# Editing a minibinder against a DUF1795 protein

The target is a bacterial DUF1795 domain-containing protein.

Target sequence: MPKFQGSGFAIEFPEQCIDASVYTFAFPAMGNDSPYMTIRVEKRSEAPDLKALVNQEMEALSDKVEAFQLISQAVGKRSGADGIMSICEWGEGPARVRQKLLLMLQCGETVHLYKLSAISLAANQVATDPLFDQLFRSFTPNAIQLP

Starting binder sequence: SEEGDKRADAIAEGIFQGLKAEHKKRLAKYKAIQEKNPGGMSKAARENLQKAMIVEKFIHAKRVIQRVDNTDFMKEARKQ

This is the structural model for those sequences.
């Protein structure tokens, strides 16, 4: 990856560089508990098993948190990209966390794995679900221009 | 390599233990405030302290999620 084009800058990296960028977007509508979304894109040499990947992620998380609960999981396809949406919650009381995790796999000349994670307090679900669901509906994978 | 994977796992576990220790330390500060002022805190002060503890737990959750995701990403990136 000899040249990386960011938003408002460019820089040249050696070929062995691995792009580990995570895009983070916060929604500070609720003061000190801002919901947020992260987006990570991974280039893969082979198409992974999405169900296995998401189950590995859920298992790793359940080992690190209390009262983990998988709420739902749904598979689908959008614009030729396979996807799996997982909703989970963990923790107790007013600090209980809700995560909506979308993995999308786009197989073209190169394989791209997209991981979108939307995080909020579970108590705010009525407000945060419409926001995050609209963001997920608007997300468009693009195999061109990925570093 | 198997040796590289084992080293990465050990580093990741150390980071998780550090996150847990810092979380406990920050929660302990809030709990100490409650213990020093039993029944002497105003209602507003008690509510603010409870909100601060909720925020700390949410911040800790964010850090845990980031570490899980980064750990998985780096392990896969080393295979490519």
């Amino acid at each position: 990856m000899p040249k990386f084009q960011g938003s408002g800058f460019a820089i040249e990296f050696p070929e062995q560089c691995i792009d580990a960028s995570v895009y983070t977007f916060a929604f500070p509508a609720m003061g000190n508990d801002s919901p947020y979304m992260t987006i990570r894109v991974e280039k893969r040499s082979e198409a992974p098993d999405l169900k296995a990947l998401v189950n590995q992620e859920m298992e790793a998380l359940s080992d690190k948190v209390e009262a983990f609960q998988l709420i739902s999981q749904a598979v689908g396809k959008r614009s030729g990209a396979d996807g799996i949406m997982s909703i989970c919650e963990w923790g107790e009381g007013p600090a209980r966390v809700r995560q909506k995790l979308l993995l999308m796999l786009q197989c073209g000349e190169t394989v791209h794995l997209y991981k979108l994670s939307a995080i909020s307090l579970a108590a705010n679900q009525v407000a945060t679900d419409p926001l995050f669901d609209q963001l997920f509906r608007s997300f468009t994978p693009n195999a061109i221009q990925l570093p | 390599s198997e040796e590289g994977d084992k080293r990465a796992d050990a580093i990741a576990e150390g980071i998780f233990q550090g996150l847990k220790a810092e979380h406990k330390k920050r929660l302990a500060k809030y709990k100490a405030i409650q213990e020093k002022n039993p029944g002497g805190m105003s209602k507003a002060a008690r509510e603010n302290l409870q909100k601060a503890m909720i925020v700390e737990k949410f911040i800790h959750a964010k850090r845990v999620i980031q570490r899980v995701d980064n750990t998985d990403f780096m392990k896969e990136a080393r295979k490519q």

Every structure and outcome here comes from computational prediction, not from a measurement of binding.

## 1. Lys57Met + Ala77Leu

With Lys57Met + Ala77Leu, both in the binder's second helix, predicted binding is weaker, so the starting design remains the baseline. The binder settles into a different pose. Its Lys57 lay against target Ala95, whereas Met57 meets target Val22, and Leu77 loses the contact alanine made with target Ile18. Either edit could be behind the shift.

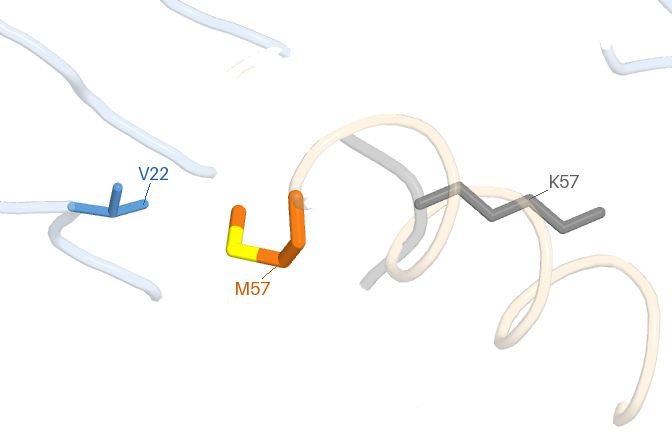
Lys57Met near target Val22, with the old binder overlaid on the new pose, the old side chain in gray, the new in orange and the target in blue. Only one of the repeated predictions is pictured each time, with dashes for its possible hydrogen bonds; only those that persist from model to model count as bonds in the text.

## 2. Glu13Arg + Asp69Phe

Glu13Arg + Asp69Phe gives a far poorer predicted binder. In the baseline, Glu13 on the binder's first helix forms a salt bridge with target Lys64, and Asp69 on the second pairs with target Arg40 and Lys115. The variant cannot be placed reliably. Swapping acids for a positive charge and a bulky ring plausibly suits these basic partners badly, though the effects cannot be separated.

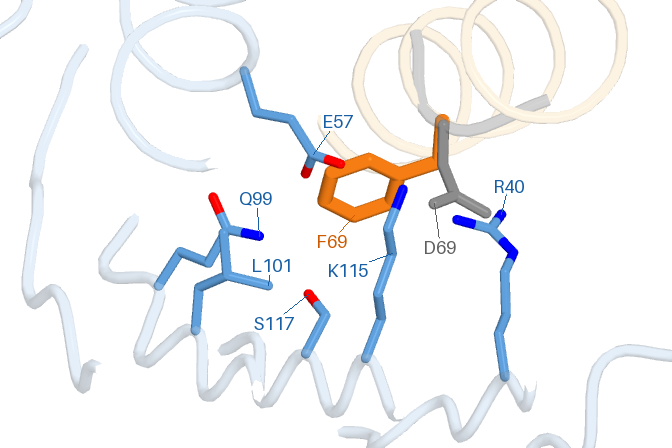
Asp69Phe among target residues including Arg40, Glu57 and Lys115.

## 3. Pro38Lys + Lys62Arg

Predicted binding is stronger with Pro38Lys + Lys62Arg, and both edits enter the baseline. Binder position 38, in a loop, has no lasting contact with the target before or after, and Arg62 rests on target Tyr36 as the lysine did. Nearby, binder Ala61 gains contact with target Trp90, while binder Phe58 loses target Val97. These small adjustments do not clearly explain the gain.

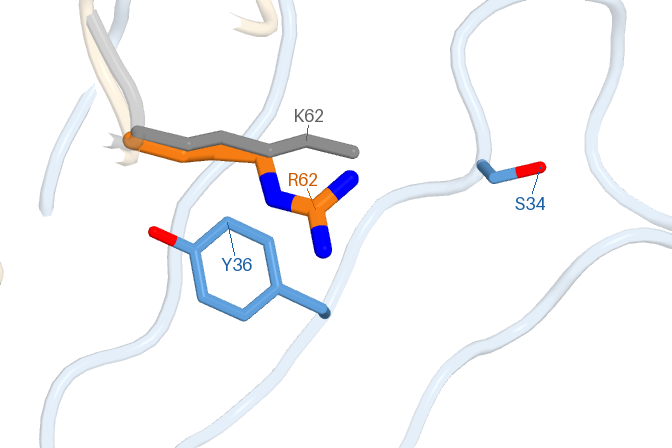
Lys62Arg beside target Ser34 and Tyr36.

## 4. Phe58Ile

The single edit Phe58Ile makes predicted binding much weaker. From the binder's second helix, the phenylalanine ring spreads across target Asp33 and the strand residues Ile119, Ser120 and Leu121. Isoleucine keeps only Leu121, and new contacts elsewhere with target Asn32 and Gln99 do not compensate. Being hydrophobic seems insufficient here: a short, branched side chain cannot cover the surface that a flat ring does.

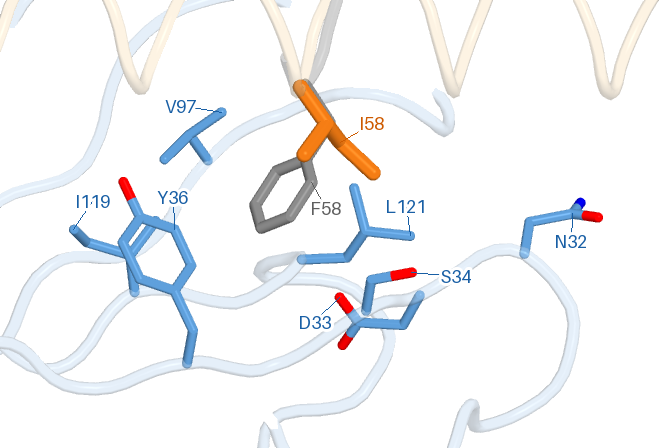
Phe58Ile with target Asp33, Ile119, Leu121 and their neighbors.

## 5. Ala61Phe + Arg62Leu

Ala61Phe + Arg62Leu is a much poorer predicted binder. The baseline tucks the methyl group of Ala61 against target Trp90 and Val97, with Arg62, next along the helix, on target Tyr36. No dependable pose emerges for the variant. A ring may be too large for the space at position 61, although the leucine could also contribute.

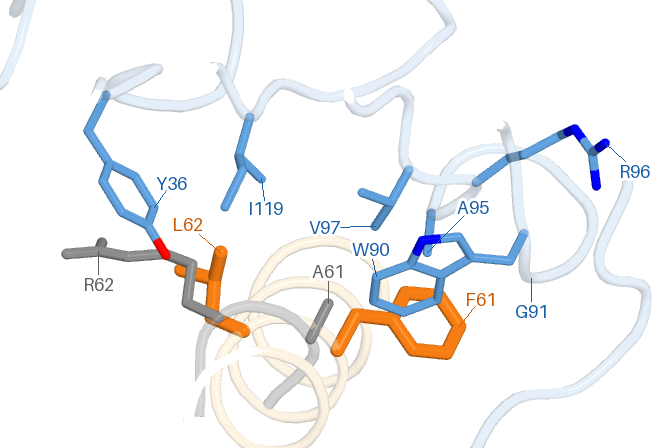
Ala61Phe + Arg62Leu near target Tyr36, Trp90 and Val97.

## 6. Asp72Leu

Asp72Leu yields a better predicted binder and becomes the baseline. On the binder's second helix, Asp72 held a negative charge close to target Glu57. Leucine instead lies along Gln56, Glu57 and Ala60 of a target helix. Binder Val68 also reaches target Ala60, and binder Phe58 picks up target Ser34. The edit probably helps both by removing repulsion and by offering a nonpolar surface to the carbon-rich parts of that helix.

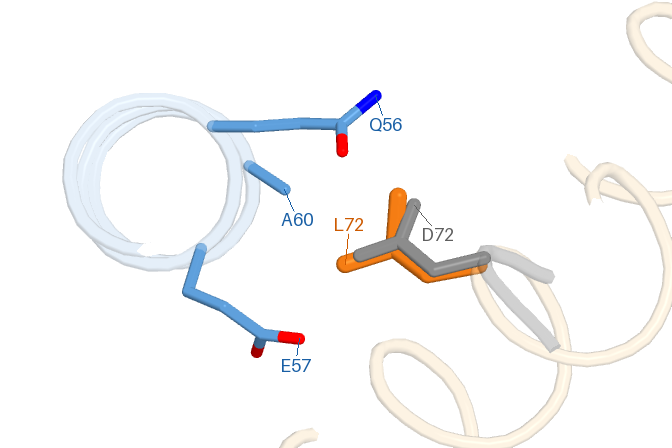
Asp72Leu facing target Gln56, Glu57 and Ala60.

## 7. Leu72Lys + Glu76Arg

Leu72Lys + Glu76Arg weakens predicted binding. Binder Lys72 still touches target Gln56 and Glu57 but lets go of Ala60. A helical turn further on, binder Glu76 had a salt bridge with target Arg44. Arg76 pairs with target Glu42 and Glu57 instead, but puts its positive charge beside Arg44. That repulsion and the lost packing may outweigh the new salt bridges.

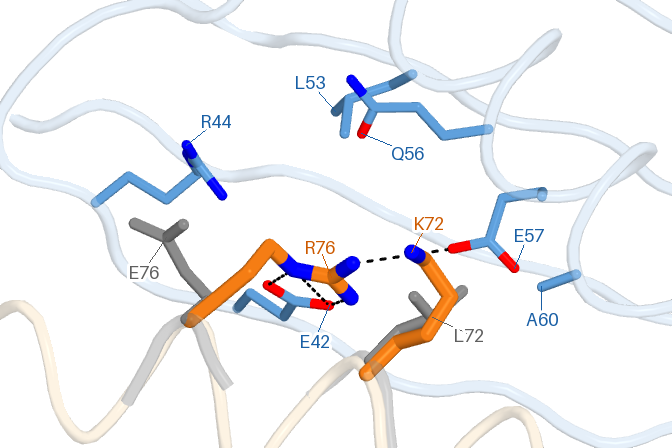
Leu72Lys + Glu76Arg with target Glu42, Arg44, Gln56, Glu57 and Ala60.

## 8. Asp69Glu + Leu72Asp

Predicted binding is far weaker after Asp69Glu + Leu72Asp. Although binder Glu69 keeps the negative charge, it loses the salt bridges to target Arg40 and Lys115 and stays near target Glu57. Binder Asp72 undoes trial 6, giving up the packing on the target helix and bringing another acid to Glu57. The variant appears to pay for its charges without the benefit of pairing them.

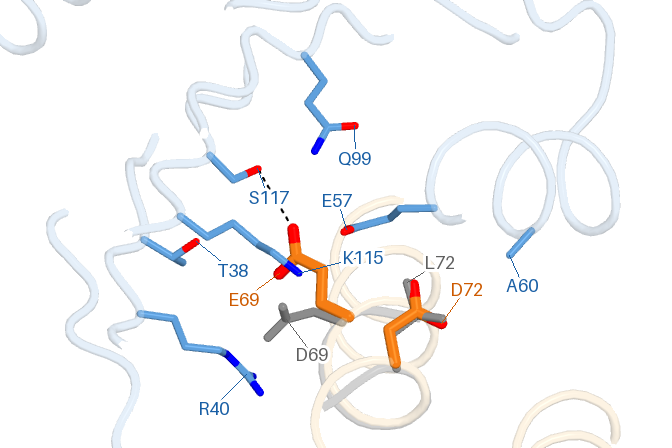
Asp69Glu + Leu72Asp near target Arg40, Glu57, Ala60 and Lys115.

## 9. Lys57Met + Arg62Ile

Lys57Met + Arg62Ile produces a far poorer predicted binder. Binder Lys57 and Arg62 leaned on target Ala95 and Tyr36, respectively, and the variant's placement is too uncertain to read new contacts from. Methionine at 57 and a branched hydrophobic residue at 62 also featured in the setbacks of trials 1 and 5, but always alongside another edit, so the cause stays open.

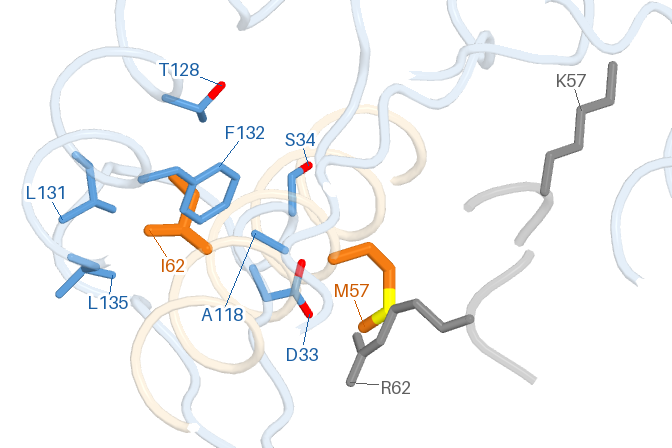
Lys57Met + Arg62Ile overlaid on the baseline's pose, with target residues including Asp33, Ser34 and Phe132.

## 10. Phe16Gln + Phe58Leu

With Phe16Gln + Phe58Leu, predicted binding is weaker. Gln16, on the binder's first helix, keeps the contact with target Lys64. Binder Leu58 holds on to target Leu121 but loses Ser34, Val97, Ile119 and Ser120. The resemblance to trial 4 makes the missing ring at 58 the likelier cause.

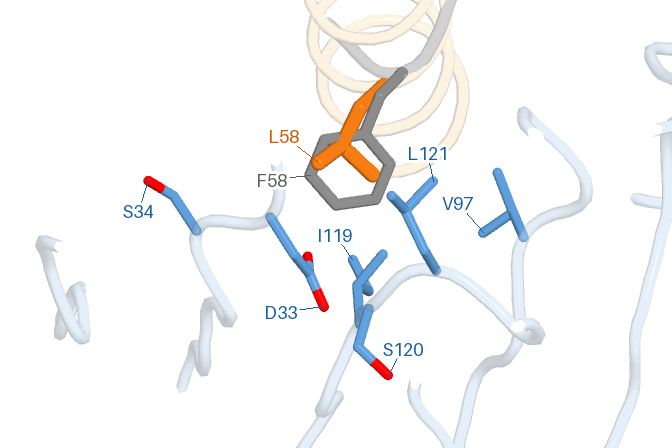
Phe58Leu beside target Ser34, Val97 and Ile119 through Leu121.

## 11. Arg62Gly + Arg67His

Arg62Gly + Arg67His strengthens predicted binding, and both second-helix edits are carried forward. Gly62 only grazes target Tyr36, which binder Phe58 now contacts. His67 settles against target Lys64, whereas Arg67 had no consistent partner. Binder Val64 also meets that lysine and binder Val55 reaches target Asn32, while binder Glu13 loses its salt bridge.

Removing the long side chain at 62 may give the ring at 58 access to the tyrosine, and the packing around the lysine may help too. Neither edit can be credited alone.

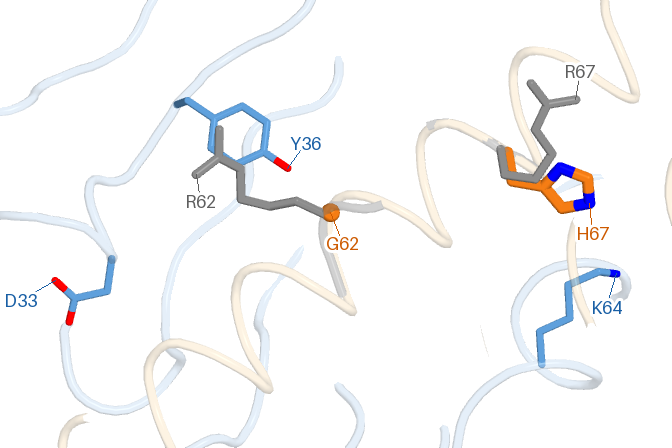
Arg62Gly + Arg67His with target Asp33, Tyr36 and Lys64.

## 12. Ala61Ser + Phe73Ile

The Ala61Ser + Phe73Ile variant is a much poorer predicted binder. Binder Ser61 stays on target Trp90 and Val97, though it brings a hydroxyl to a nonpolar spot. Further along the helix, Phe73 spanned target Ile18, Ala20, Arg40 and Glu42, and isoleucine retains only Arg40. Binder positions 54, 55 and 58 also shed contacts. Losing the broad ring is a plausible cause, but the serine may share the blame.

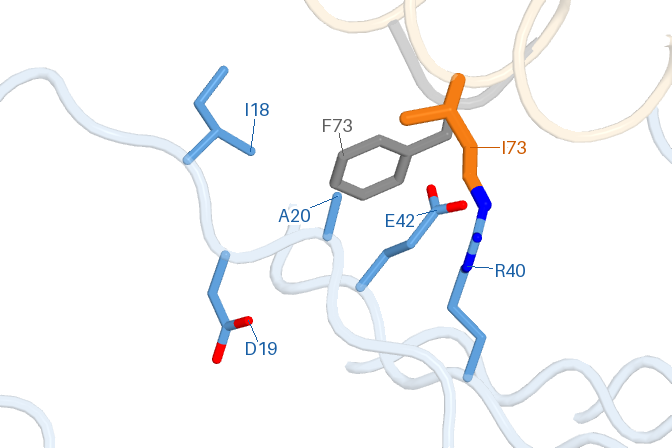
Phe73Ile near target Ile18, Ala20, Arg40 and Glu42.

## 13. Phe16Trp

Phe16Trp leaves predicted binding about the same, and the baseline keeps phenylalanine. Either ring rests on target Lys64, and a new contact between binder Ala77 and target Ile18 brings no evident benefit. The larger side chain finds no additional partner, which suggests that extra size has little to offer here.

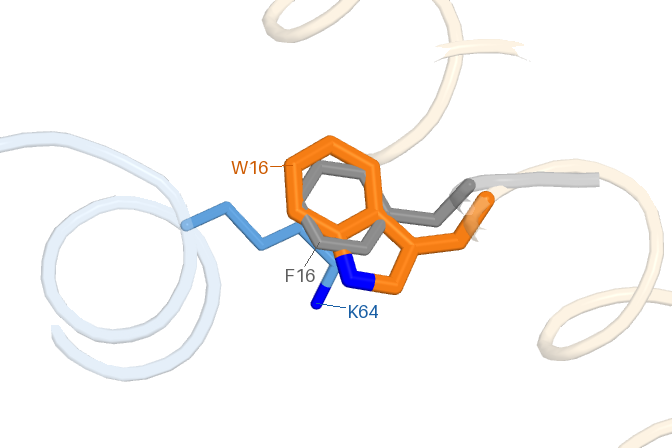
Phe16Trp against target Lys64.

## 14. Phe58Tyr + Asp69Ala

Predicted binding is essentially unchanged by Phe58Tyr + Asp69Ala, so neither edit is kept. Binder Tyr58 preserves most of the ring's packing and adds hydrogen bonds to the backbone of target Ser34 and Ile119. Binder Ala69 still touches target Arg40, but gives up both the salt bridges and the unfavorable closeness of an acid to target Glu42 and Glu57. Binder Gln66 gains a hydrogen bond to Arg40, and some packing elsewhere is lost. Gains and losses may cancel, or each edit may be nearly neutral.

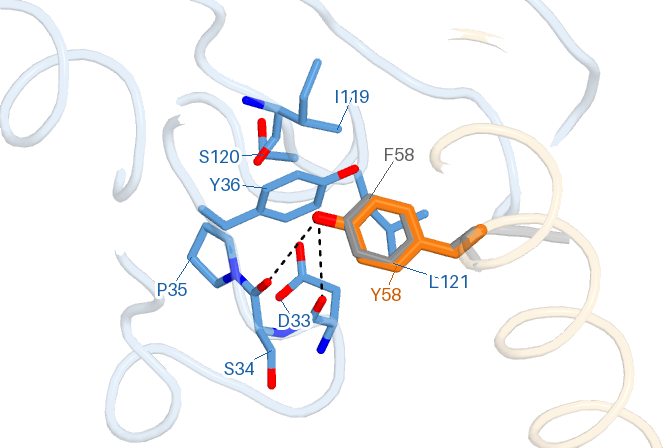
Phe58Tyr with target Asp33 through Tyr36 and Ile119 through Leu121.

## 15. Phe16Tyr + Phe58Glu

Phe16Tyr + Phe58Glu makes predicted binding far weaker. Binder Tyr16 stays on target Lys64 and adds a hydrogen bond to its backbone. Binder Glu58 bonds to the backbone of target Ser34, but loses Tyr36, Ile119 and Ser120 and puts a negative charge near Asp33. The new hydrogen bonds apparently cannot make up for trading an aromatic surface for a repelled acid.

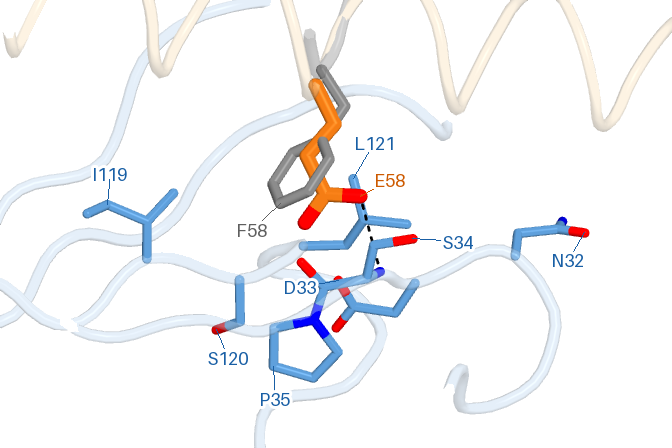
Phe58Glu beside target Asp33, Ser34, Ile119 and Leu121.

## 16. Lys24Gln + Lys57Glu

Lys24Gln + Lys57Glu is a comparable predicted binder, and the baseline stands. Position 24, on the binder's first helix, has no regular target partner in either form. Binder Glu57 lies on target Ala95 as lysine did, while binder His67 slips off target Lys64. Tolerance of the reversal suggests that the sign of the charge at 57 matters little.

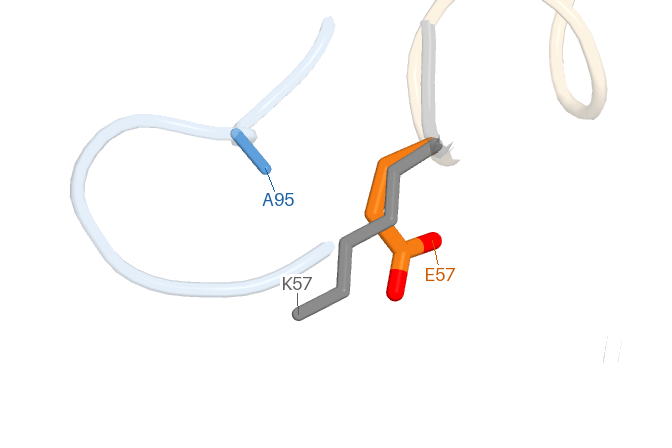
Lys57Glu next to target Ala95.

## 17. Ala61Asp + Leu72Arg

Predicted binding is much weaker with Ala61Asp + Leu72Arg. In the baseline, Ala61 fits against target Trp90 and Val97, and Leu72 against target Gln56 and Glu57. The variant has no trustworthy pose, so any explanation is tentative. Burying an acid at the nonpolar site around 61 would probably be costly, and arginine may fit the target helix less well than leucine despite the nearby negative charge.

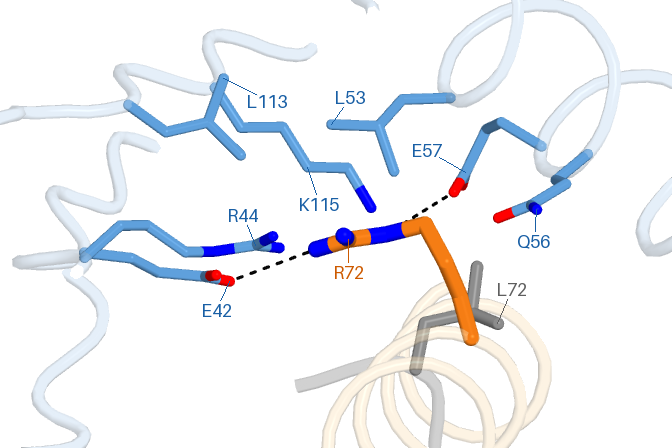
Leu72Arg among target residues including Arg44, Gln56 and Glu57.

## The best design and what the target favors

The best design is the baseline from trial 11, which differs from the start by Pro38Lys + Lys62Gly + Arg67His + Asp72Leu. It is a far better predicted binder than the starting design, and its interface is modelled with confidence.

Final binder sequence: SEEGDKRADAIAEGIFQGLKAEHKKRLAKYKAIQEKNKGGMSKAARENLQKAMIVEKFIHAGRVIQHVDNTLFMKEARKQ

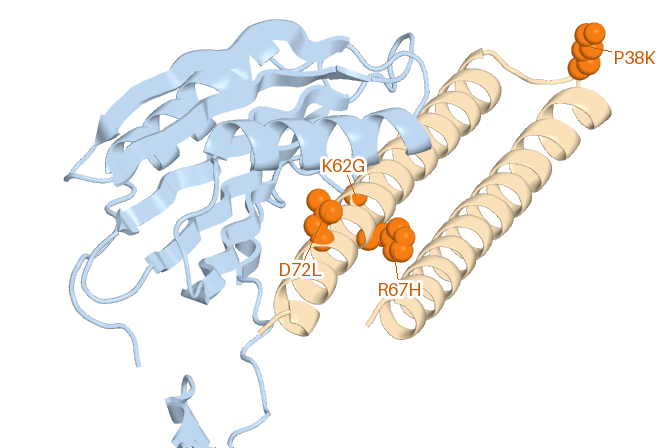
The whole final complex, with the target in pale blue, the binder in pale orange and the side chains that differ from the start as orange spheres.

The predictions favor an interface carried by the binder's second helix. The clearest preferences are an aromatic ring at 58, covering target Ile119 through Leu121, and leucine at 72, against the target helix at Gln56 and Glu57. Tyrosine at 58 also appears tolerated.

Paired edits give less direct support for a small, nonpolar alanine at 61 beside target Trp90 and Val97, a broad phenylalanine at 73 reaching target Ile18 and Ala20, and glutamate at 76 opposite target Arg44. Glycine at 62 and histidine at 67 are favored together. Binder Asp69 pairs with target Arg40 and Lys115, although alanine is accepted there alongside Tyr58. Binder Ile54 and Ile65 add hydrophobic packing, with no alternatives tested.

The predictions argue against aliphatic or acidic replacements at 58 and an acid at 72. With the caution that these came in pairs, they also disfavor bulky or polar residues at 61, leucine or isoleucine at 62, methionine at 57, larger side chains at 69, isoleucine at 73, and positive charges at 72 and 76.